A nanobody against a helical site on a Streptomyces ABC transporter domain

This site asks a binder to cover greasy side chains while accommodating the charged ones beside them. A phenylalanine and several aliphatic residues share a mostly helical surface with a histidine, acidic groups and an arginine, and polar groups are costly to bury without a partner. The target is an ABC transporter C-terminal domain-containing protein from Streptomyces, possibly just one domain of it.

Target sequence: EERPAAAVSAKDGRAAKKELQKIERRLDKIAGRETTLHQQIADNATDFEKVAKLDAELRELGGERDELEMRWLELAEDA

Starting nanobody (VHH) sequence: EVQLVESGGGLVQAGGSLRLSCVASGITDGLYLMAWYRQPPGNERDWVATIISSGTYYADSVKGRFTVSRDNAKNTLYLQMNSLEPEDTATYYCWDYPNKIWGQGTLVTVSS

Folding the sequences together gives this model.
Amino acid sequence: EERPAAAVSAKDGRAAKKELQKIERRLDKIAGRETTLHQQIADNATDFEKVAKLDAELRELGGERDELEMRWLELAEDA
Amino acid sequence: EVQLVESGGGLVQAGGSLRLSCVASGITDGLYLMAWYRQPPGNERDWVATIISSGTYYADSVKGRFTVSRDNAKNTLYLQMNSLEPEDTATYYCWDYPNKIWGQGTLVTVSS
């Protein structure tokens, strides 16, 4: 009993779509976190130790966003 | 070694505009956590604005009139001051948090 090639191809397409959805959910979560961090900085704009920590987290999230967006483009384009 | 040099101060009439510059030498990535302060004659140094990697934040007294911007290619922080009032008269300082260093200041005098 052999698996048809079309079933393997459909499974690969489903896996790629699932990965895209996972990336999109993470990007949404990052955006929400960024909004919260910006508000915290606005409320504490002269507390530079706190601002430095919040800014460092923003920079980390930005790096993750860049990686995820690159991966999203590669998976969505399939080129 | 980091150095901050402010410039652009001077005498301006009320309602006028000035753009201050803060040139940072010896720095490439430290410009994203900087601030502008000002010290009116005979008074304490007051916070004006903070810039981080992705945003700017302002004291209530300058919101809508002052804008901080950054030119990373020139390692320069700017303070655009519009609709100046006599109460804005002060020595303006830039400050770099990561290196904990102040500039020497530039005097802004706003006459009525």

Every structure here, and the effect of every edit, is computed rather than measured. Numbering runs sequentially along each chain, without an antibody scheme. Each variant is made from the baseline, meaning the best design so far, and is compared with it.

In the starting model, the binder's A35, Y37, T50, W95 and Y97 gather around target F48, while framework W47 rests on the target's loop residues A45 and T46. CDR2 reaches from target H38 across to D55 and R59.

The first variant, Y to T at position 97 in CDR3, is predicted to bind more weakly. The tyrosine lies against target F48, E49 and A52, whereas threonine only grazes F48. Binder A35 also loses F48, and binder L33 shifts from target V51 to D55, so the cost may extend beyond the edited residue.

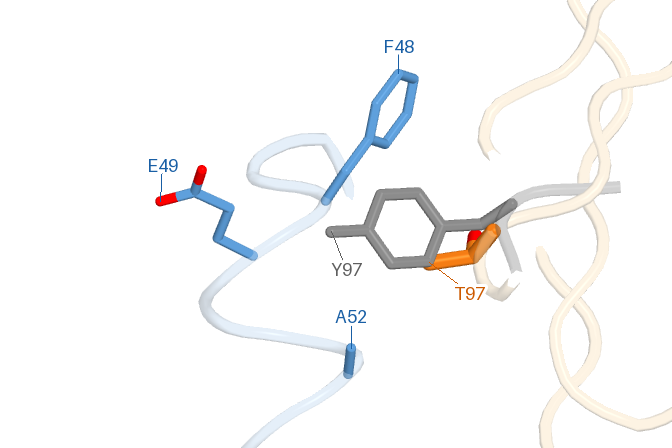
Y to T at position 97 beside target F48, E49 and A52, with the old side chain gray, the new one orange and target residues blue. Each close-up shows one of several predicted models, with close polar atoms joined by dashes; the text follows the consensus of the predictions, so the two can differ.

Changing I to Y at position 52 in CDR2 is a predicted loss. Isoleucine sits against target D55, and the tyrosine leaves it for target I41 and V51. Those sound like good partners for a ring, but its bulk may fit poorly here.

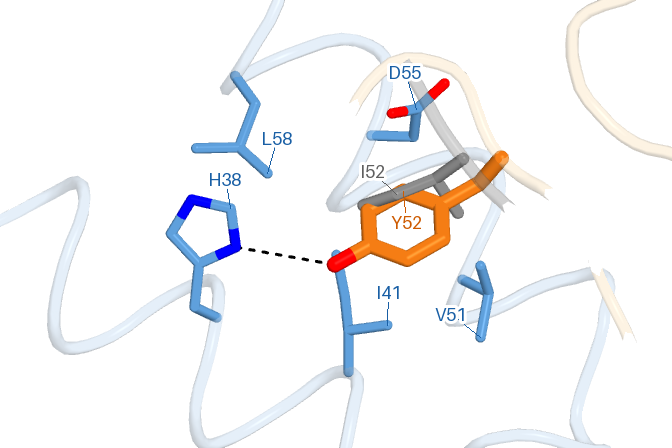
I to Y at position 52, with target H38, I41, V51, D55 and L58.

Y to K at position 32 in CDR1 is predicted to be harmless. The tyrosine leans on target R59, while lysine finds no lasting partner, which suggests that this contact contributes little. With nothing gained, the baseline keeps its tyrosine.

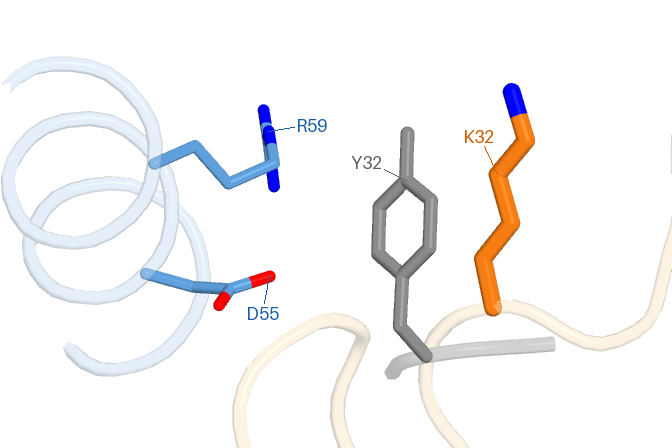
Y to K at position 32, with target D55 and R59.

With Y to S at position 57 in CDR2, the nanobody is predicted to bind more weakly. Tyrosine hydrogen-bonds to target H38 and covers I41 and A42, matching a mixed patch with its hydroxyl and ring. Serine merely brushes target I41, A42 and A45, and is probably too short for either job.

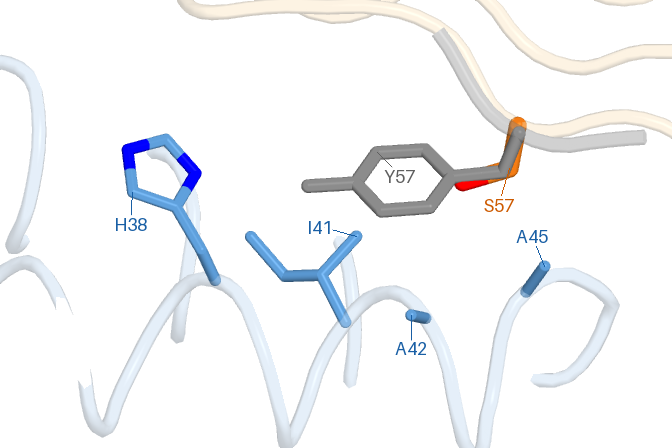
Y to S at position 57, with target H38, I41, A42 and A45.

L to R at position 33 in CDR1 brings a large predicted loss. Leucine nestles against target V51 and A52. The arginine variant cannot be placed reliably on the target, so there are no new contacts to read, but a long, charged side chain plausibly suits this nonpolar patch badly.

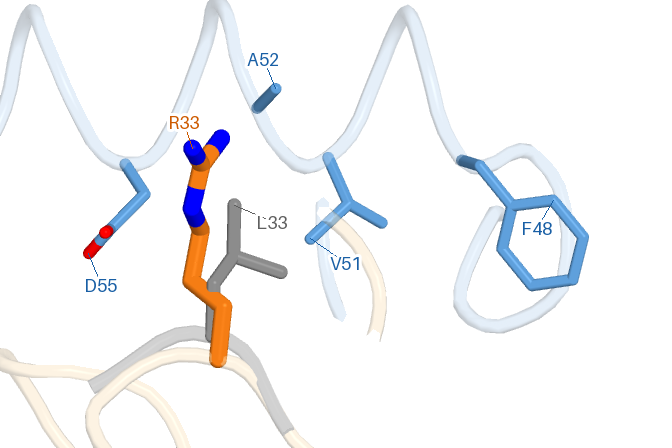
L to R at position 33, with target F48, V51, A52 and D55.

Two CDR2 edits together, T to V at position 50 and S to G at position 54, are predicted to be harmful. Valine keeps threonine's contact with target F48 but has no hydroxyl to bond to the backbone of target A45. Position 54 stays marginal, skimming target H38 and L58 as serine, and H38 and D55 as glycine. Binder L33 also slips from target V51 to D55. The missing hydrogen bond is a reasonable suspect, although the edits are not tested separately.

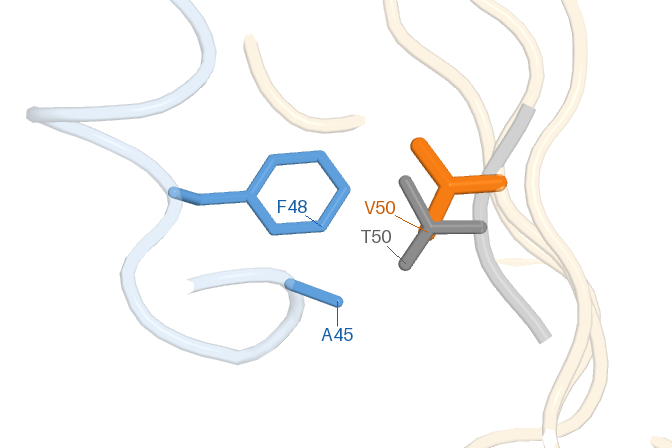
T to V at position 50, with target A45 and F48.

Y to N at position 97 leaves predicted binding about the same, and the starting design remains the baseline. Asparagine gives up target E49 and A52 but stays against F48. Since threonine nearly loses F48 and fares worse, that contact may matter more here than an aromatic ring does.

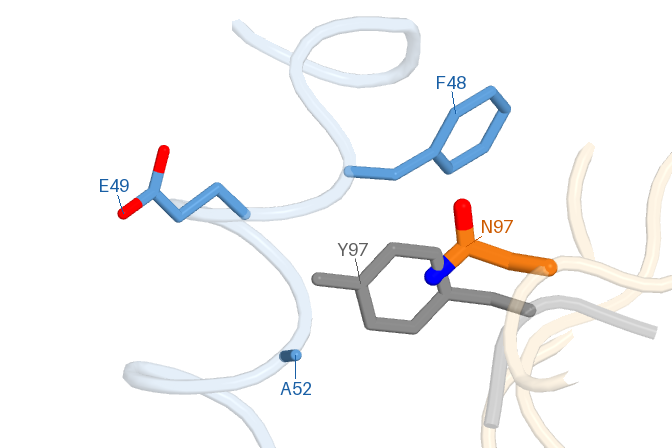
Y to N at position 97, with target F48, E49 and A52.

Combining L to I at position 33 with S to G at position 53 gives a predicted loss. Isoleucine retains target V51 and A52 and adds F48. In CDR2, the serine hydrogen-bonds to target D55 through both backbone and side chain and touches R59, whereas glycine holds none of these. Binder Y32 picks up a bond to D55. Losing the serine's bonds could explain the result, but the isoleucine may share the blame.

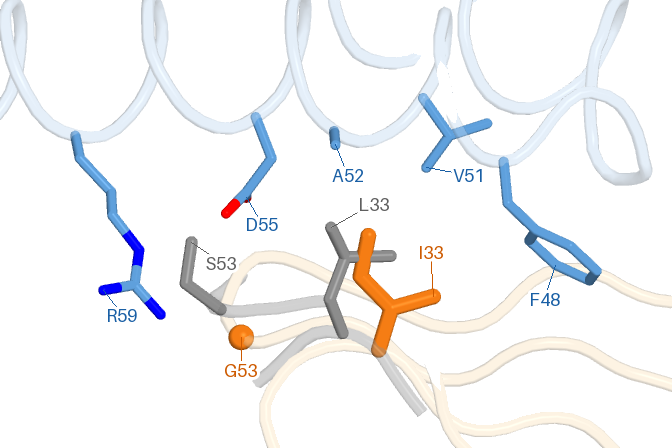
L to I at position 33 and S to G at position 53, with target F48, V51, A52, D55 and R59.

The variant with I to T at position 52 is predicted to bind more tightly. Threonine is branched like isoleucine and still sits against target D55, but it also offers that residue a hydrogen bond. Nearby, binder S54 gains a backbone bond to D55 and contact with target L58, and binder Y57 settles against target H38. A smaller side chain that satisfies the carboxylate seems to let the whole loop seat better. This variant becomes the baseline.

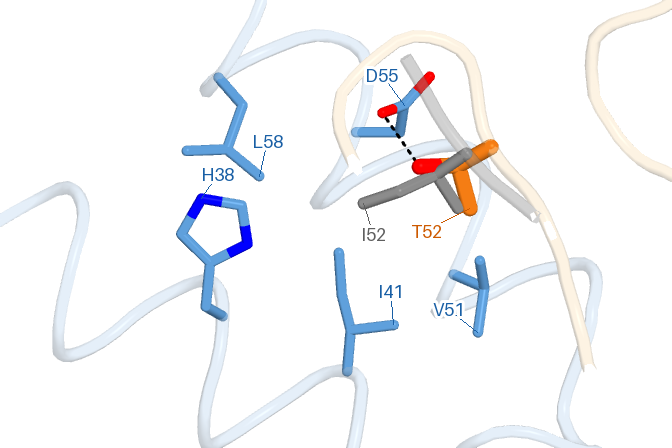
I to T at position 52, with target H38, I41, V51, D55 and L58.

On this background, Y to K at position 97 is predicted to be very harmful. The tyrosine now contacts only target F48, and lysine keeps F48 while adding E49. The contacts do not explain the loss, and touching F48 is evidently not enough. One possibility is that a charge is costly so close to the nonpolar cluster.

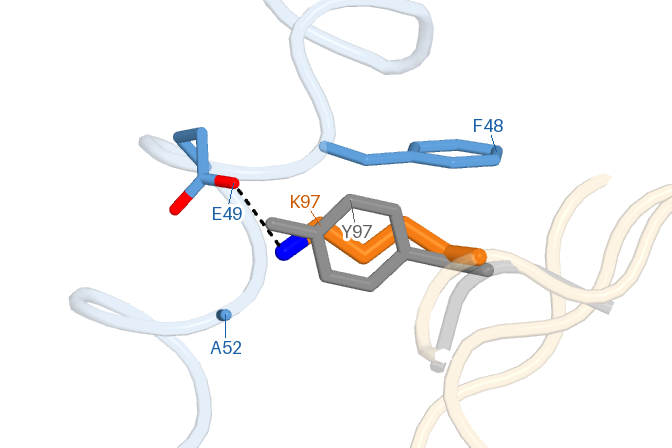
Y to K at position 97, with target F48, E49 and A52.

S to R at position 53, paired with Y to K at position 57, is predicted to weaken binding greatly. In the baseline, the serine bonds to target D55 and the tyrosine engages target H38, I41 and A42. The variant yields no trustworthy arrangement of the complex. Disturbing both footholds while adding positive charge near target R59 may be too much, though neither edit can be singled out.

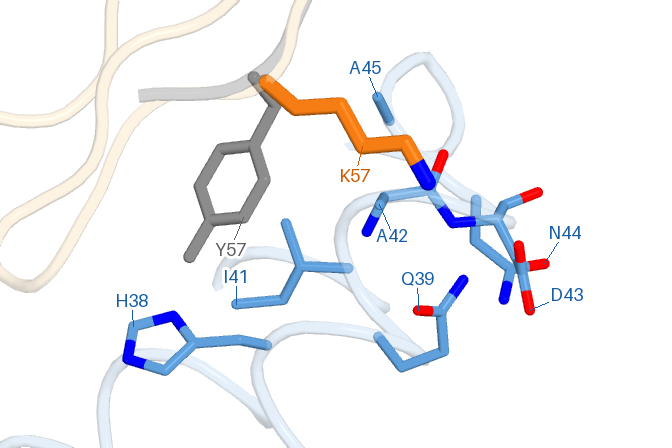
Y to K at position 57, with the variant laid onto the earlier design's pose, near target H38, I41, A42 and A45.

In CDR1, L to A at position 33 with A to P at position 35 produces a large predicted loss. Both original residues touch target F48, and the leucine also reaches target A52. The variant's placement is too uncertain to interpret. Alanine removes nonpolar surface, and proline removes a backbone hydrogen-bond donor and may distort the strand, so either could contribute.

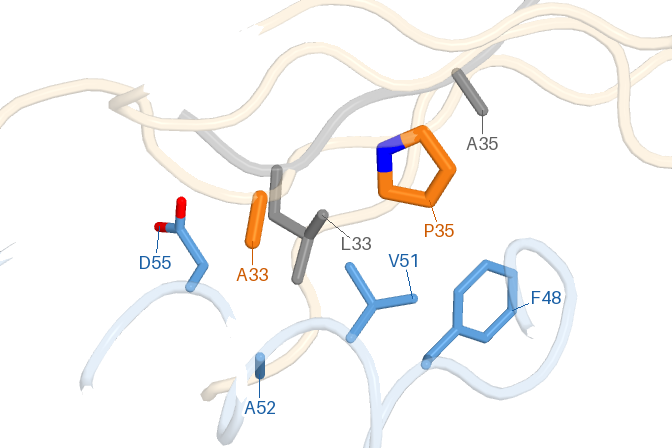
L to A at position 33 and A to P at position 35, with target F48, V51, A52 and D55.

S to D at position 53 with S to Q at position 54 is a predicted gain. Both positions keep their backbone hydrogen bonds to target D55 while giving up those from the serine hydroxyls. The aspartate forms a salt bridge with target R59, and the glutamine extends over D55 and R59 as well as L58, which serine already touched. The new carboxylate is uncomfortably close to that of target D55, but the added contacts apparently outweigh the repulsion. The credit belongs to the pair, and both edits join T52 in the baseline.

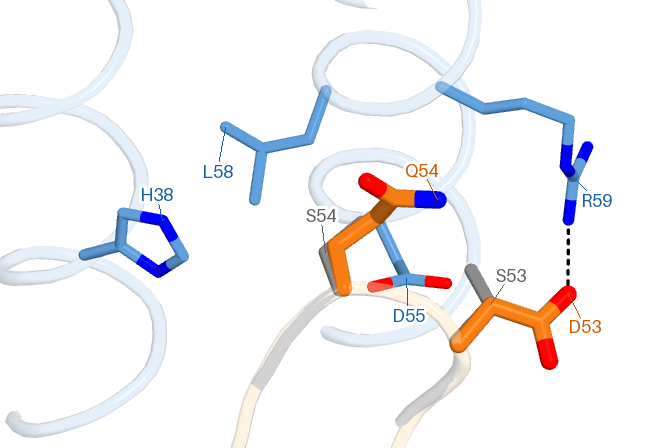
S to D at position 53 and S to Q at position 54, with target H38, D55, L58 and R59.

Y to I at position 32 makes no appreciable difference to predicted binding and is not carried forward. In this baseline the tyrosine only skims target A52 and D55, and isoleucine has no persistent contact. As with lysine earlier, the position appears peripheral.

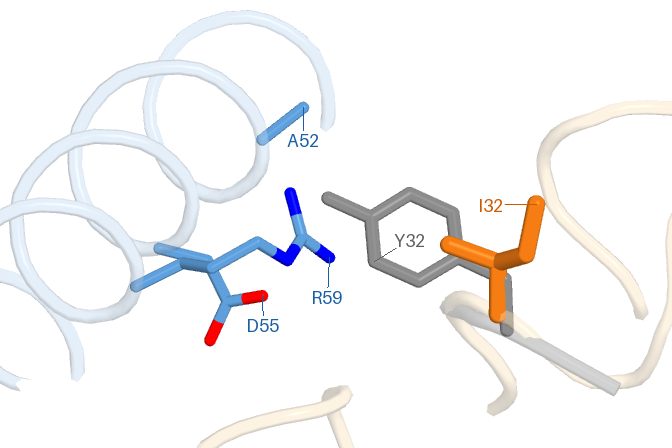
Y to I at position 32, with target A52, D55 and R59.

After T to I at position 52, which restores the starting residue, the nanobody is predicted to bind much more weakly. Isoleucine touches target I41 and D55 but cannot make threonine's hydrogen bond. Binder Q54 loses target R59 and binder Y57 loses its packing against target H38, while a new bond from binder Y32 to D55 fails to compensate. This reversal supports the idea that the threonine helps seat its neighbours.

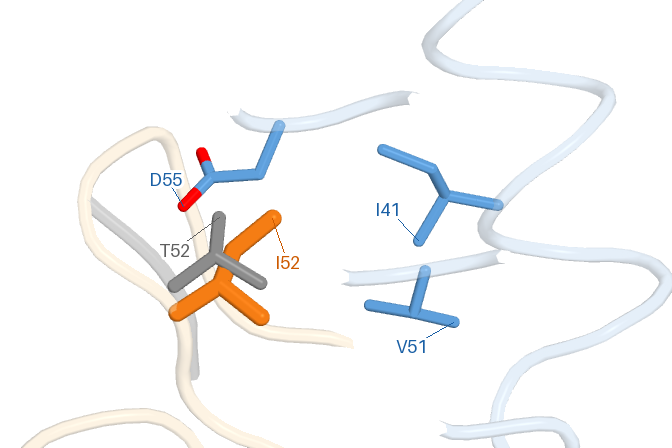
T to I at position 52, with target I41, V51 and D55.

G to F at position 55 of the binder, in CDR2, is predicted to be strongly harmful. The glycine makes only glancing contact with target D55, while phenylalanine reaches target H38 and L58. Binder Q54, however, loses its backbone bond and packing with D55, and binder D53 no longer sits close to that acid. The ring probably displaces the loop, or the turn may need glycine's backbone freedom.

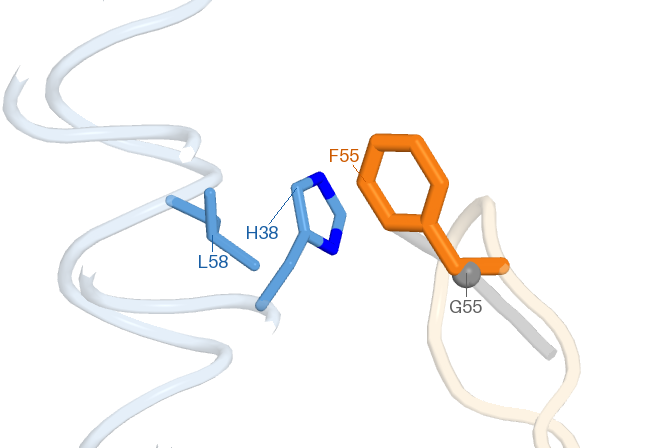
G to F at binder position 55, with target H38 and L58.

Pairing T to I at position 52 with Q to R at position 54 gives a large predicted loss. Isoleucine again touches target D55 without bonding to it. Arginine keeps only target L58, dropping glutamine's contacts with D55 and R59, and binder D53 loses its backbone bond to D55. New contacts from binder Y32 to target D55 and from binder Y97 to target A52 do not make up for this. The isoleucine alone already causes a large predicted loss, so the arginine's share is unclear.

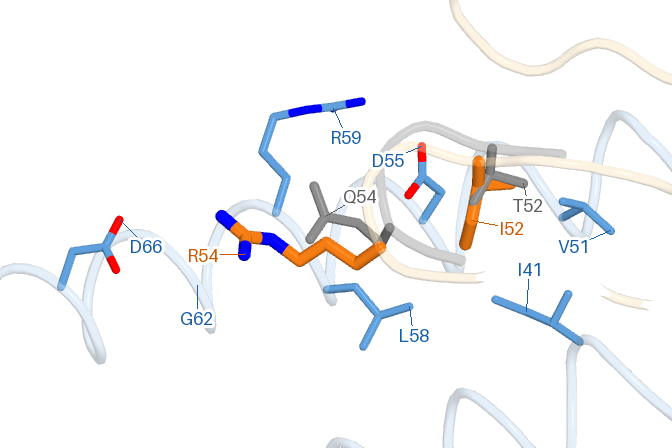
T to I at position 52 and Q to R at position 54, with target I41, V51, D55, L58 and R59.

The best design overall carries three edits, all in CDR2: I to T at position 52, S to D at position 53 and S to Q at position 54. It is predicted to bind much more tightly than the start, with moderate confidence in the modelled interface.

Final sequence: EVQLVESGGGLVQAGGSLRLSCVASGITDGLYLMAWYRQPPGNERDWVATITDQGTYYADSVKGRFTVSRDNAKNTLYLQMNSLEPEDTATYYCWDYPNKIWGQGTLVTVSS

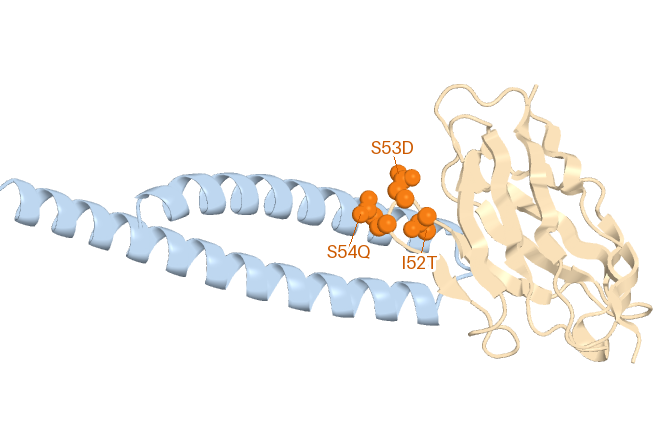
The whole final complex, with the target pale blue, the binder pale orange and the side chains that differ from the start as orange spheres.

The predictions favor a binder that surrounds target F48 with uncharged, largely nonpolar side chains and meets target D55 with hydrogen-bond donors. Binder L33, A35, Y37, W95 and Y97 do the first job, with W47 and the hydroxyl of T50 holding the adjacent target loop, although positions 37, 47 and 95 are never varied. For the second, the clearest preference is a small donor, threonine, at binder position 52, backed by the main chain of positions 53 and 54. Aspartate and glutamine are favored there as a pair, reaching target R59 and L58. Glycine suits binder position 55, and tyrosine at 57 spans target H38, I41 and A42.

Binder position 32 tolerates both replacements tried, and 97 accepts asparagine on the starting background. The predictions argue against arginine at 33, lysine or threonine at 97, isoleucine or tyrosine at 52, a bulky ring at 55 and a side chain as short as serine at 57. Extra nonpolar contact from CDR2 is not expected to pay if it loosens the loop's hold on target D55.